The target was a DUF3347 domain-containing protein from Bacteroidota.

Target sequence: MKKTMIMLCLALVSWGATAQHDHAAHGAQASSEKMEPMFKDKALGSSYTHYIHLKNALVASDFQQAKSASESLVKALHNVKGSDKVHIEAAKVAQAGSLENQRKAFTALSNEMAALVKSGKLTKGKIYLDYCPMAFNNQGAYWLSETEEIRNPYLGESMLKCGEVKEAYIKGLGTLEKKEPMPMPSGGGHNH

Starting minibinder sequence: SEREAKRLLDEIMDKIHPPKLRKEALKELKKALKELESIKNPSKEIQDMIAMAKWGIEHFSKKQ

Here is the predicted structure of the unmutated complex.
Amino acid sequence: MKKTMIMLCLALVSWGATAQHDHAAHGAQASSEKMEPMFKDKALGSSYTHYIHLKNALVASDFQQAKSASESLVKALHNVKGSDKVHIEAAKVAQAGSLENQRKAFTALSNEMAALVKSGKLTKGKIYLDYCPMAFNNQGAYWLSETEEIRNPYLGESMLKCGEVKEAYIKGLGTLEKKEPMPMPSGGGHNH
Amino acid sequence: SEREAKRLLDEIMDKIHPPKLRKEALKELKKALKELESIKNPSKEIQDMIAMAKWGIEHFSKKQ
């Protein structure tokens, strides 16, 4: 039945997307529960929360919110041991002058944040590592998320669902992961 | 409408990401791609939807 709706919608309409309005929220396929992750180190937890606000701003294509969230993340990282690399990359996002440049810098920030959260002591909740291979001219890019729902921060609304979950980090060490080989960012310049 | 087509495509992709409904979602995605590709002079948004659909078909067909 829903398949028929796609066919009918496309056949009946001329293109005209100048005024988009929010409809009902996406439903359905998200993982059952969103539990706010907690770390033994509260400063790491605060930094992760600001990272997620930044990710969500980029998902929404909201330059000002992304700028604000990245500035907050930079401040929060001051109190996180071992965060020098994450701090550097967060500062690049905060100093970026456009949404495009924020997204370019966000990929390195996401890689360093993933390493930082894997080294932390997660005491509650889950963190997902997501990947989209089409980002940055098919170089690929990662991000972290609170749920298994894919909401791509790099490619904008028209490709919102591009990606897949690669790993999950849960209490007691993020060693559960790697059921599948992680594709590293393509383009040879990124080593892991 | 383009907005409605995008909403429906996003629903298909939400079903294709986890494995439980993937086979059915792949059938839906192939049909949606055919319809999107039939649009003359596609907008940037339609071109992006086509690219995502093509990626989803190729990538998730290999994970069955």

All structures and outcomes described here were computed by structure prediction, and none was measured in an assay.

M52E made the binder likely a far poorer partner than the starting design, which served as the baseline. In the binder's third helix, M52 had packed against target M159, K161 and C162. The mutant could not be placed reliably on the target, so the contacts of the glutamate were unknown. Exchanging a flexible, nonpolar side chain for a charged one may have cost more packing than this design could spare.

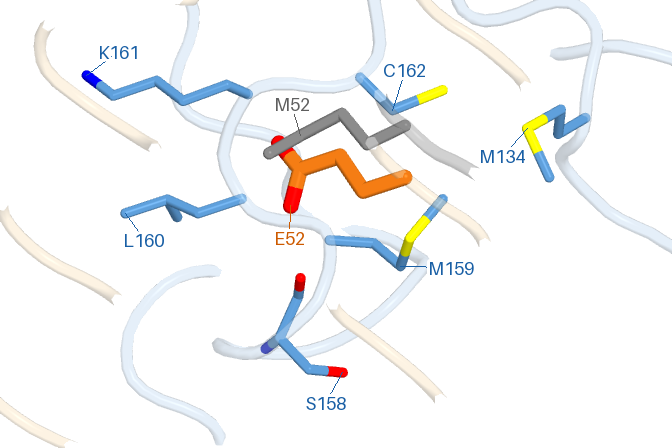
M52E beside target M134 and S158 through C162, with the old side chain in gray, the new one in orange and target residues in blue. The close-ups each come from a single predicted structure, whose polar contacts are dashed; the text follows the consensus of the predictions, so the two can differ.

With E24I, the binder was expected to bind less tightly than the baseline. Position 24, in the second helix, had no lasting contact with the target as either glutamate or isoleucine. The binder nevertheless shifted, and its E35 lost its packing against target L10. The effect was presumably indirect, perhaps because a β-branched residue suited the helix less well.

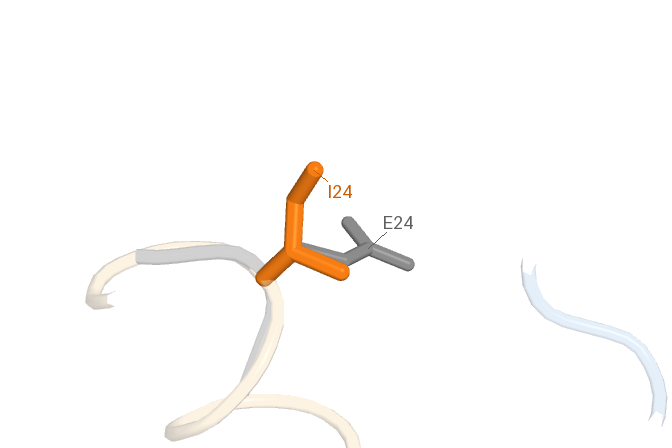
E24I, with the old binder laid onto the new pose and no target residue near enough to draw.

Predicted affinity fell sharply from the baseline with K15R, A32G and E35D together. Positions 15 and 32, in the first and second helices, made no stable target contact before or after. E35 had rested against target I6 and L10, whereas D35 found no regular partner in this mutant. As the pose moved, binder K6 stopped packing against target E157, and binder H17 lost both its contact with I150 and its hydrogen bond to the G163 backbone. Glycine may have loosened the helix, but this mutant alone could not show which replacement was responsible.

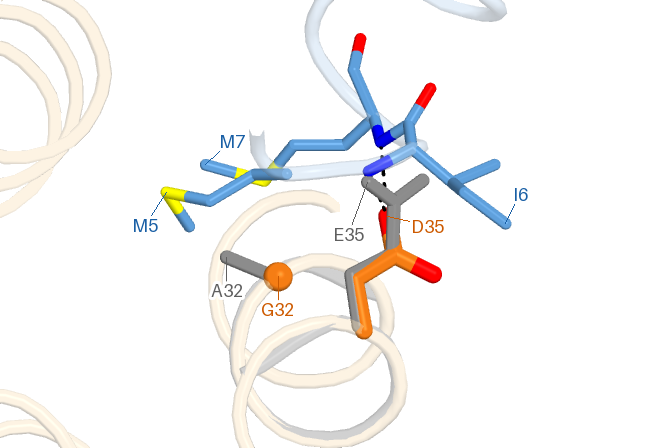
E35D and A32G near target M5, I6 and M7, with the old binder laid onto the new pose.

For K20S, A32L and S43F, the predicted direction of binding was downward from the baseline. Positions 20 and 43 lay in loops and position 32 in the second helix, and none engaged the target consistently in either form. The binder adopted a different pose without gaining a stable contact from the added leucine or phenylalanine. Local contacts did not explain the decline.

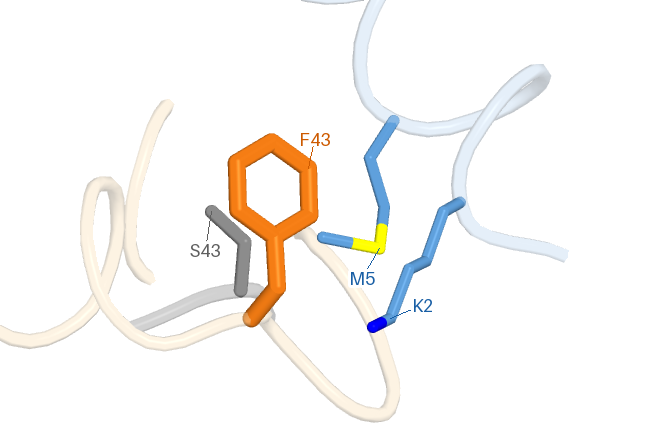
S43F near target K2 and M5, with the old binder laid onto the new pose.

Modelled with the target, the E28R mutant appeared to be a weaker binder than the baseline. E28, in the second helix, had lacked a regular partner, while the arginine packed against target W15, as its flat, charged end often does against aromatic rings. The pose shifted, however, and binder H17 lost its hydrogen bond to the target's G163 backbone while binder E35 left target L10. The new contact seemed not to repay these losses.

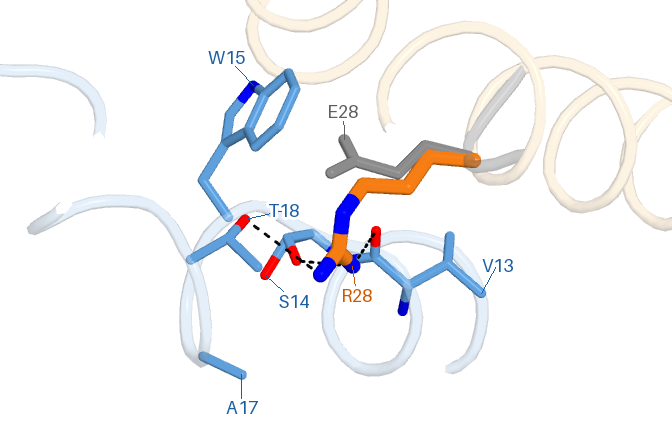
E28R near target V13, S14, W15, A17 and T18, with the old binder laid onto the new pose.

Under K6M, D48I and A51L, computed affinity dropped far below the baseline. K6, in the first helix, had packed against target E157, formed a salt bridge with it and hydrogen-bonded to its backbone. In the third helix, D48 had hydrogen-bonded to target S158 and lain against S158 and M159, while A51 only grazed M134. No dependable complex emerged for the mutant. Methionine and isoleucine could not supply those polar side-chain bonds, a plausible cause, although the three replacements were not separated.

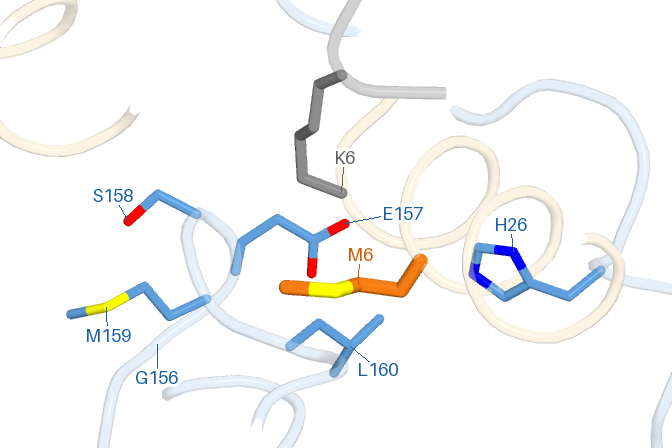
K6M near target H26 and G156 through L160, with the mutant laid onto the earlier pose.

D14Q gave what was likely a much poorer binder than the baseline. D14, in the first helix, had packed against target K161 and formed a salt bridge with it, while also lying near the like charge of target E149. A neutral amide would relieve that repulsion but give up the ion pair. The mutant's position on the target was uncertain, suggesting that the attraction to K161 mattered more.

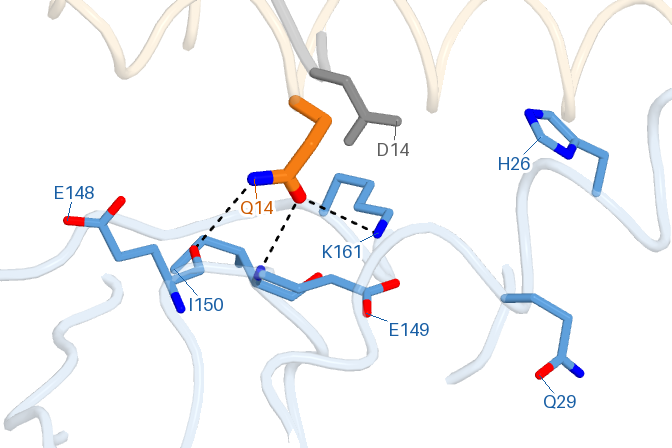
D14Q among target H26, Q29, E148, E149, I150 and K161.

With D14H, the binder was expected to bind far less tightly than the baseline. Histidine put a bulkier, mostly neutral ring in place of the carboxylate that had paired with target K161, and no reliable pose was found. Since two differently shaped side chains had fared alike, the missing negative charge was the simplest explanation.

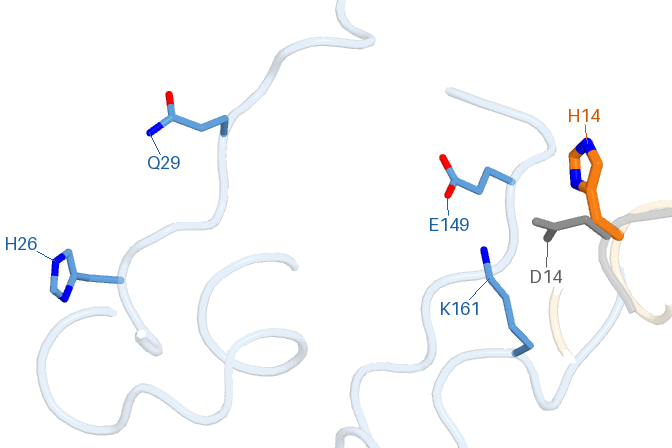
D14H among target H26, Q29, E149 and K161.

Predicted affinity was greatly diminished from the baseline by L36P. L36 had made no lasting target contact, but it lay in the second helix next to E35, which packed against target I6 and L10. Proline lacks a backbone amide hydrogen and tends to break helices. The mutant had no well-defined placement, probably reflecting damage to the binder's own structure.

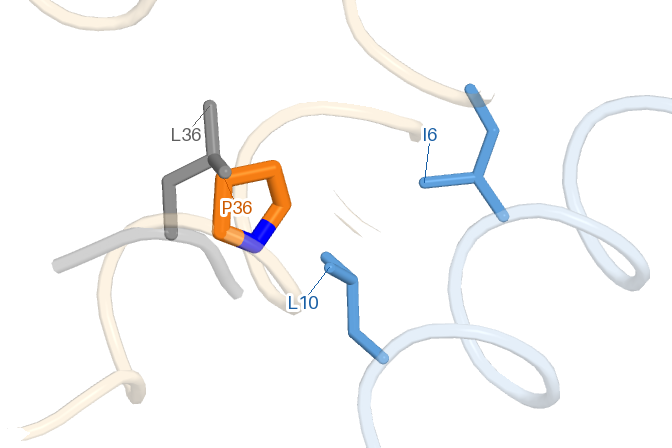
L36P near target I6 and L10, with the mutant laid onto the earlier pose.

For L8I, D14Q and E35L, predicted binding moved steeply downward from the baseline. L8, in the first helix, had no regular target partner, D14 had paired with target K161, and E35 had lain against target I6 and L10. Leucine might have suited those nonpolar neighbours, but the modelled complex was too uncertain to tell. D14Q had caused a large decline by itself, so little could be inferred about the other two replacements.

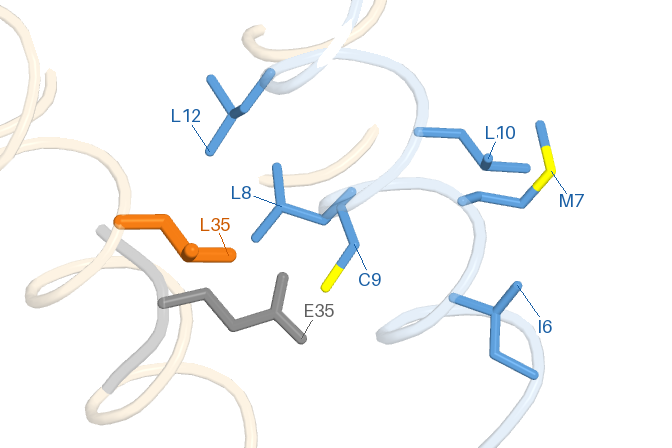
E35L beside target I6 through L10 and L12.

The modelled K6W mutant seemed a much weaker binder than the baseline. Tryptophan could not reproduce the salt bridge from K6 to target E157, and its rigid ring was unlikely to reach the E157 backbone as the lysine had. The binder had no dependable pose. As with the mutant containing K6M, the result suggested that this acidic site preferred a flexible, positively charged partner.

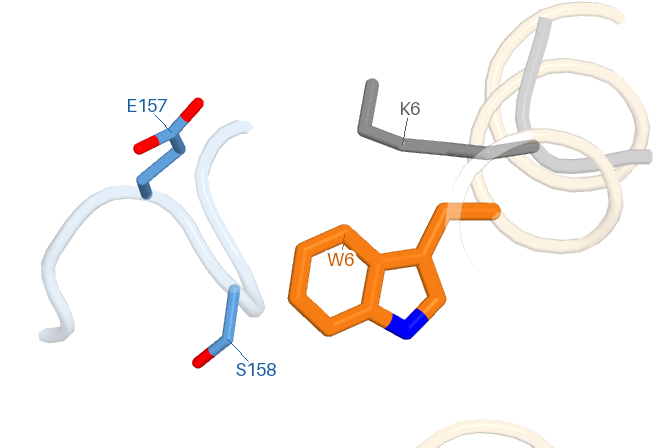
K6W beside target E157 and S158.

Under H17D, computed affinity went down greatly from the baseline. H17, in the first helix, had packed against target I150 and K161 and hydrogen-bonded to the backbone of both K161 and G163. The mutant could not be positioned with confidence. Aspartate is shorter, offers little packing surface and cannot donate a hydrogen bond when charged, so a nearby lysine was apparently not enough to make an acid suitable here.

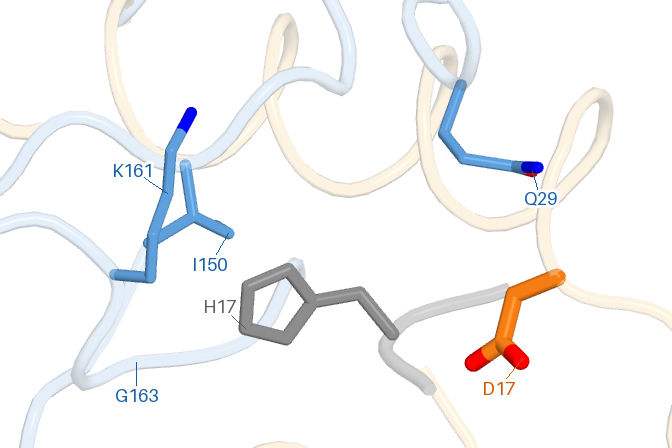
H17D near target Q29, I150, K161 and G163, with the mutant laid onto the earlier pose.

M52V left the binder likely far poorer than the baseline. Valine preserved the nonpolar character of methionine, yet the complex was again poorly defined. Short and β-branched, it may have been unable to reach target M159, K161 and C162, and it is also less comfortable in a helix. Hydrophobicity alone did not appear sufficient at this position.

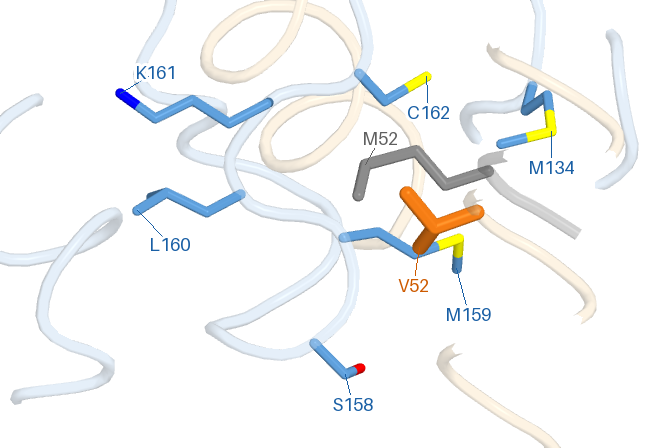
M52V near target M134 and S158 through C162, with the mutant laid onto the earlier pose.

With E35D alone, the binder was expected to bind more tightly than the baseline. Where glutamate had packed against target I6 and L10, aspartate packed against I6 and M7 and hydrogen-bonded to the M7 backbone. The pose shifted, bringing binder L36 against target I6 and binder I39 against target L10, while binder S1 formed a backbone-to-backbone hydrogen bond with target C9. Binder K6 gave up its packing against E157. The shorter acid seemed to let the target's N-terminal segment settle closer, and the earlier decline of the triple mutant containing E35D evidently depended on K15R, A32G or both. This mutant became the baseline.

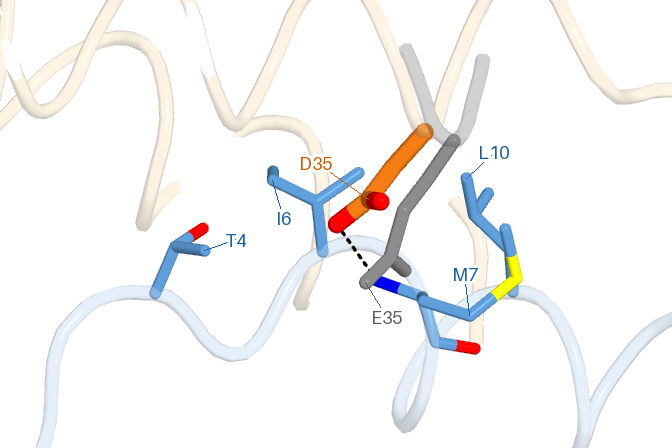
E35D beside target T4, I6, M7 and L10.

Predicted affinity fell far below the new baseline with E45F. E45, in the third helix, had packed against target S158, and the mutant yielded no trustworthy pose. An aromatic ring would change both the bulk and the polarity beside that serine, but the loss of so modest a contact did not readily explain the size of the effect.

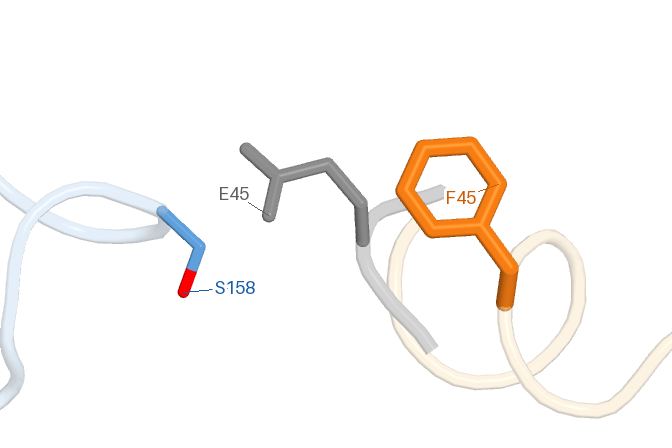
E45F near target S158, with the mutant laid onto the earlier pose.

For M52E, now made alongside D35, predicted binding went sharply downward from the baseline. This time the contacts could be read. The glutamate retained packing against target M159 and K161, lost it against C162, and hydrogen-bonded to the backbone of L160, K161 and C162. Such bonds may not have covered the cost of stripping water from a carboxylate in this setting, and the baseline kept its methionine.

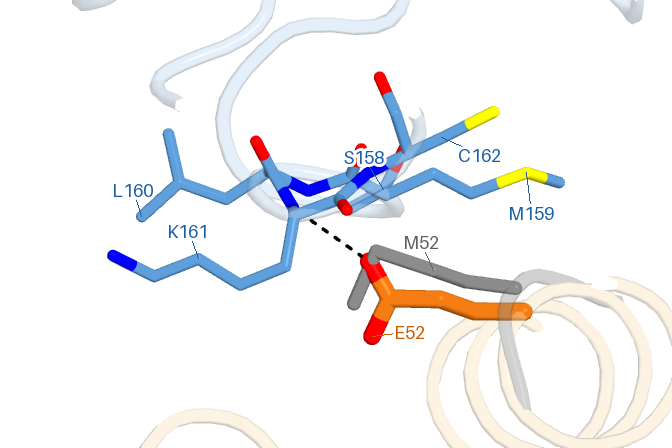
M52E in the D35 background, beside target S158 through C162.

The modelled mutant carrying K31A, E45F and M52E appeared to be a stronger binder than the baseline. Position 31, in the second helix, only brushed target T4 as either lysine or alanine. F45 packed against target E157 as well as S158, and E52 made the same packing contacts and backbone hydrogen bonds as in the preceding mutant. The pose shifted, taking binder D10 away from the like charge of target E157, although binder H17 lost its packing and hydrogen bond with K161.

E45F and M52E had each been strongly unfavorable alone, so their effects depended on context. Exchanging one acid for another along the third helix, together with the eased repulsion, may have made room for the charge of E52. K31A was never tested alone, however, and no single replacement could be credited. All three passed into the baseline.

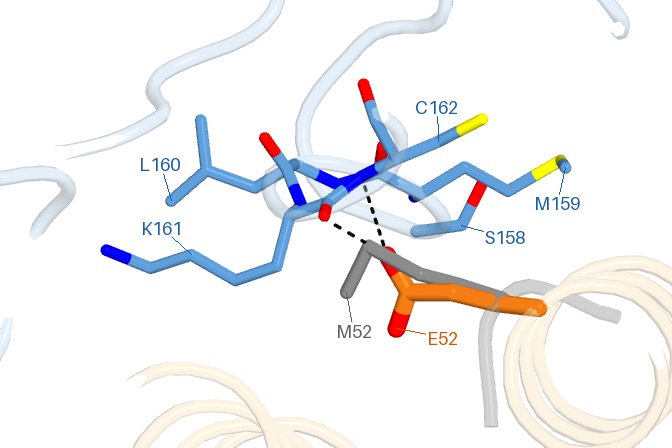
M52E in the mutant also carrying K31A and E45F, beside target S158 through C162.

Under A25G, computed affinity went up from the baseline. Position 25, in the second helix, had no stable target contact as either residue. After a shift in pose, binder H17 regained its packing and backbone hydrogen bond with target K161, and binder I39 gained packing against target L10. Glycine usually weakens a helix, but removing the methyl group here may have let the binder adjust its fit. The replacement was kept.

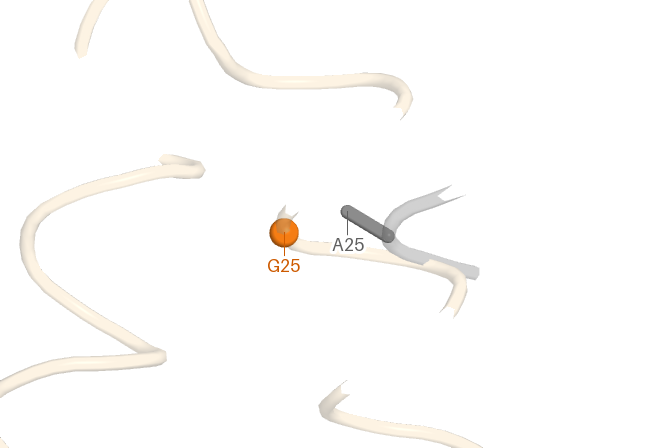
A25G, with no target residue near enough to draw.

That mutant was the best design overall and was predicted to bind far better than the start, with a confidently modelled interface. It carried A25G, K31A, E35D, E45F and M52E.

Final sequence: SEREAKRLLDEIMDKIHPPKLRKEGLKELKAALKDLESIKNPSKFIQDMIAEAKWGIEHFSKKQ

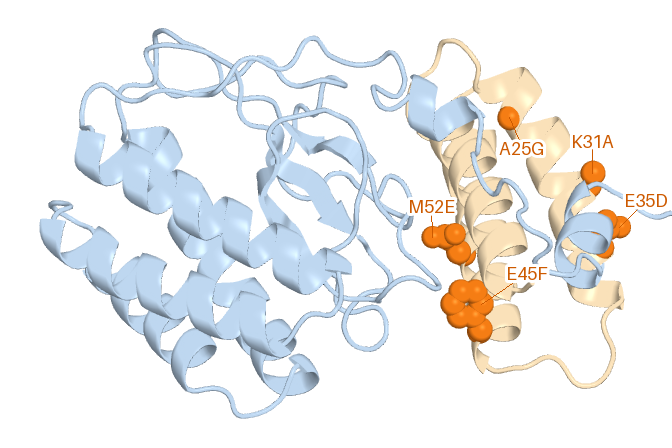
The whole final complex, with the target in pale blue, the binder in pale orange and side chains that differ from the start as orange spheres.

The predictions favored a binder that held the target's E157 to E164 stretch with well-placed polar groups. They supported lysine at binder position 6 to bond with the E157 backbone, aspartate at 14 to pair with K161, and histidine at 17 to reach I150 and the backbone of K161 and G163. Position 52 appeared to need a long side chain, either methionine or, in company with A31 and F45, glutamate. Around these, binder D48 bonded to target S158, W55 covered P133, M134, C162 and G163, and H59 and K63 engaged E164, although none of these was varied alone. At the target's N-terminal segment, the predictions favored a short acid at 35 to bond with the backbone, with nonpolar binder residues A5, L8, A32, L36 and I39 packing against M5, I6, M7 and L10.

The predictions disfavored removing the charge at 6 or 14, placing aspartate at 17 or valine at 52, putting proline in the second helix, and introducing F45 or E52 singly. They also argued against judging a replacement by its own contacts, since positions away from the target could move the whole pose in either direction.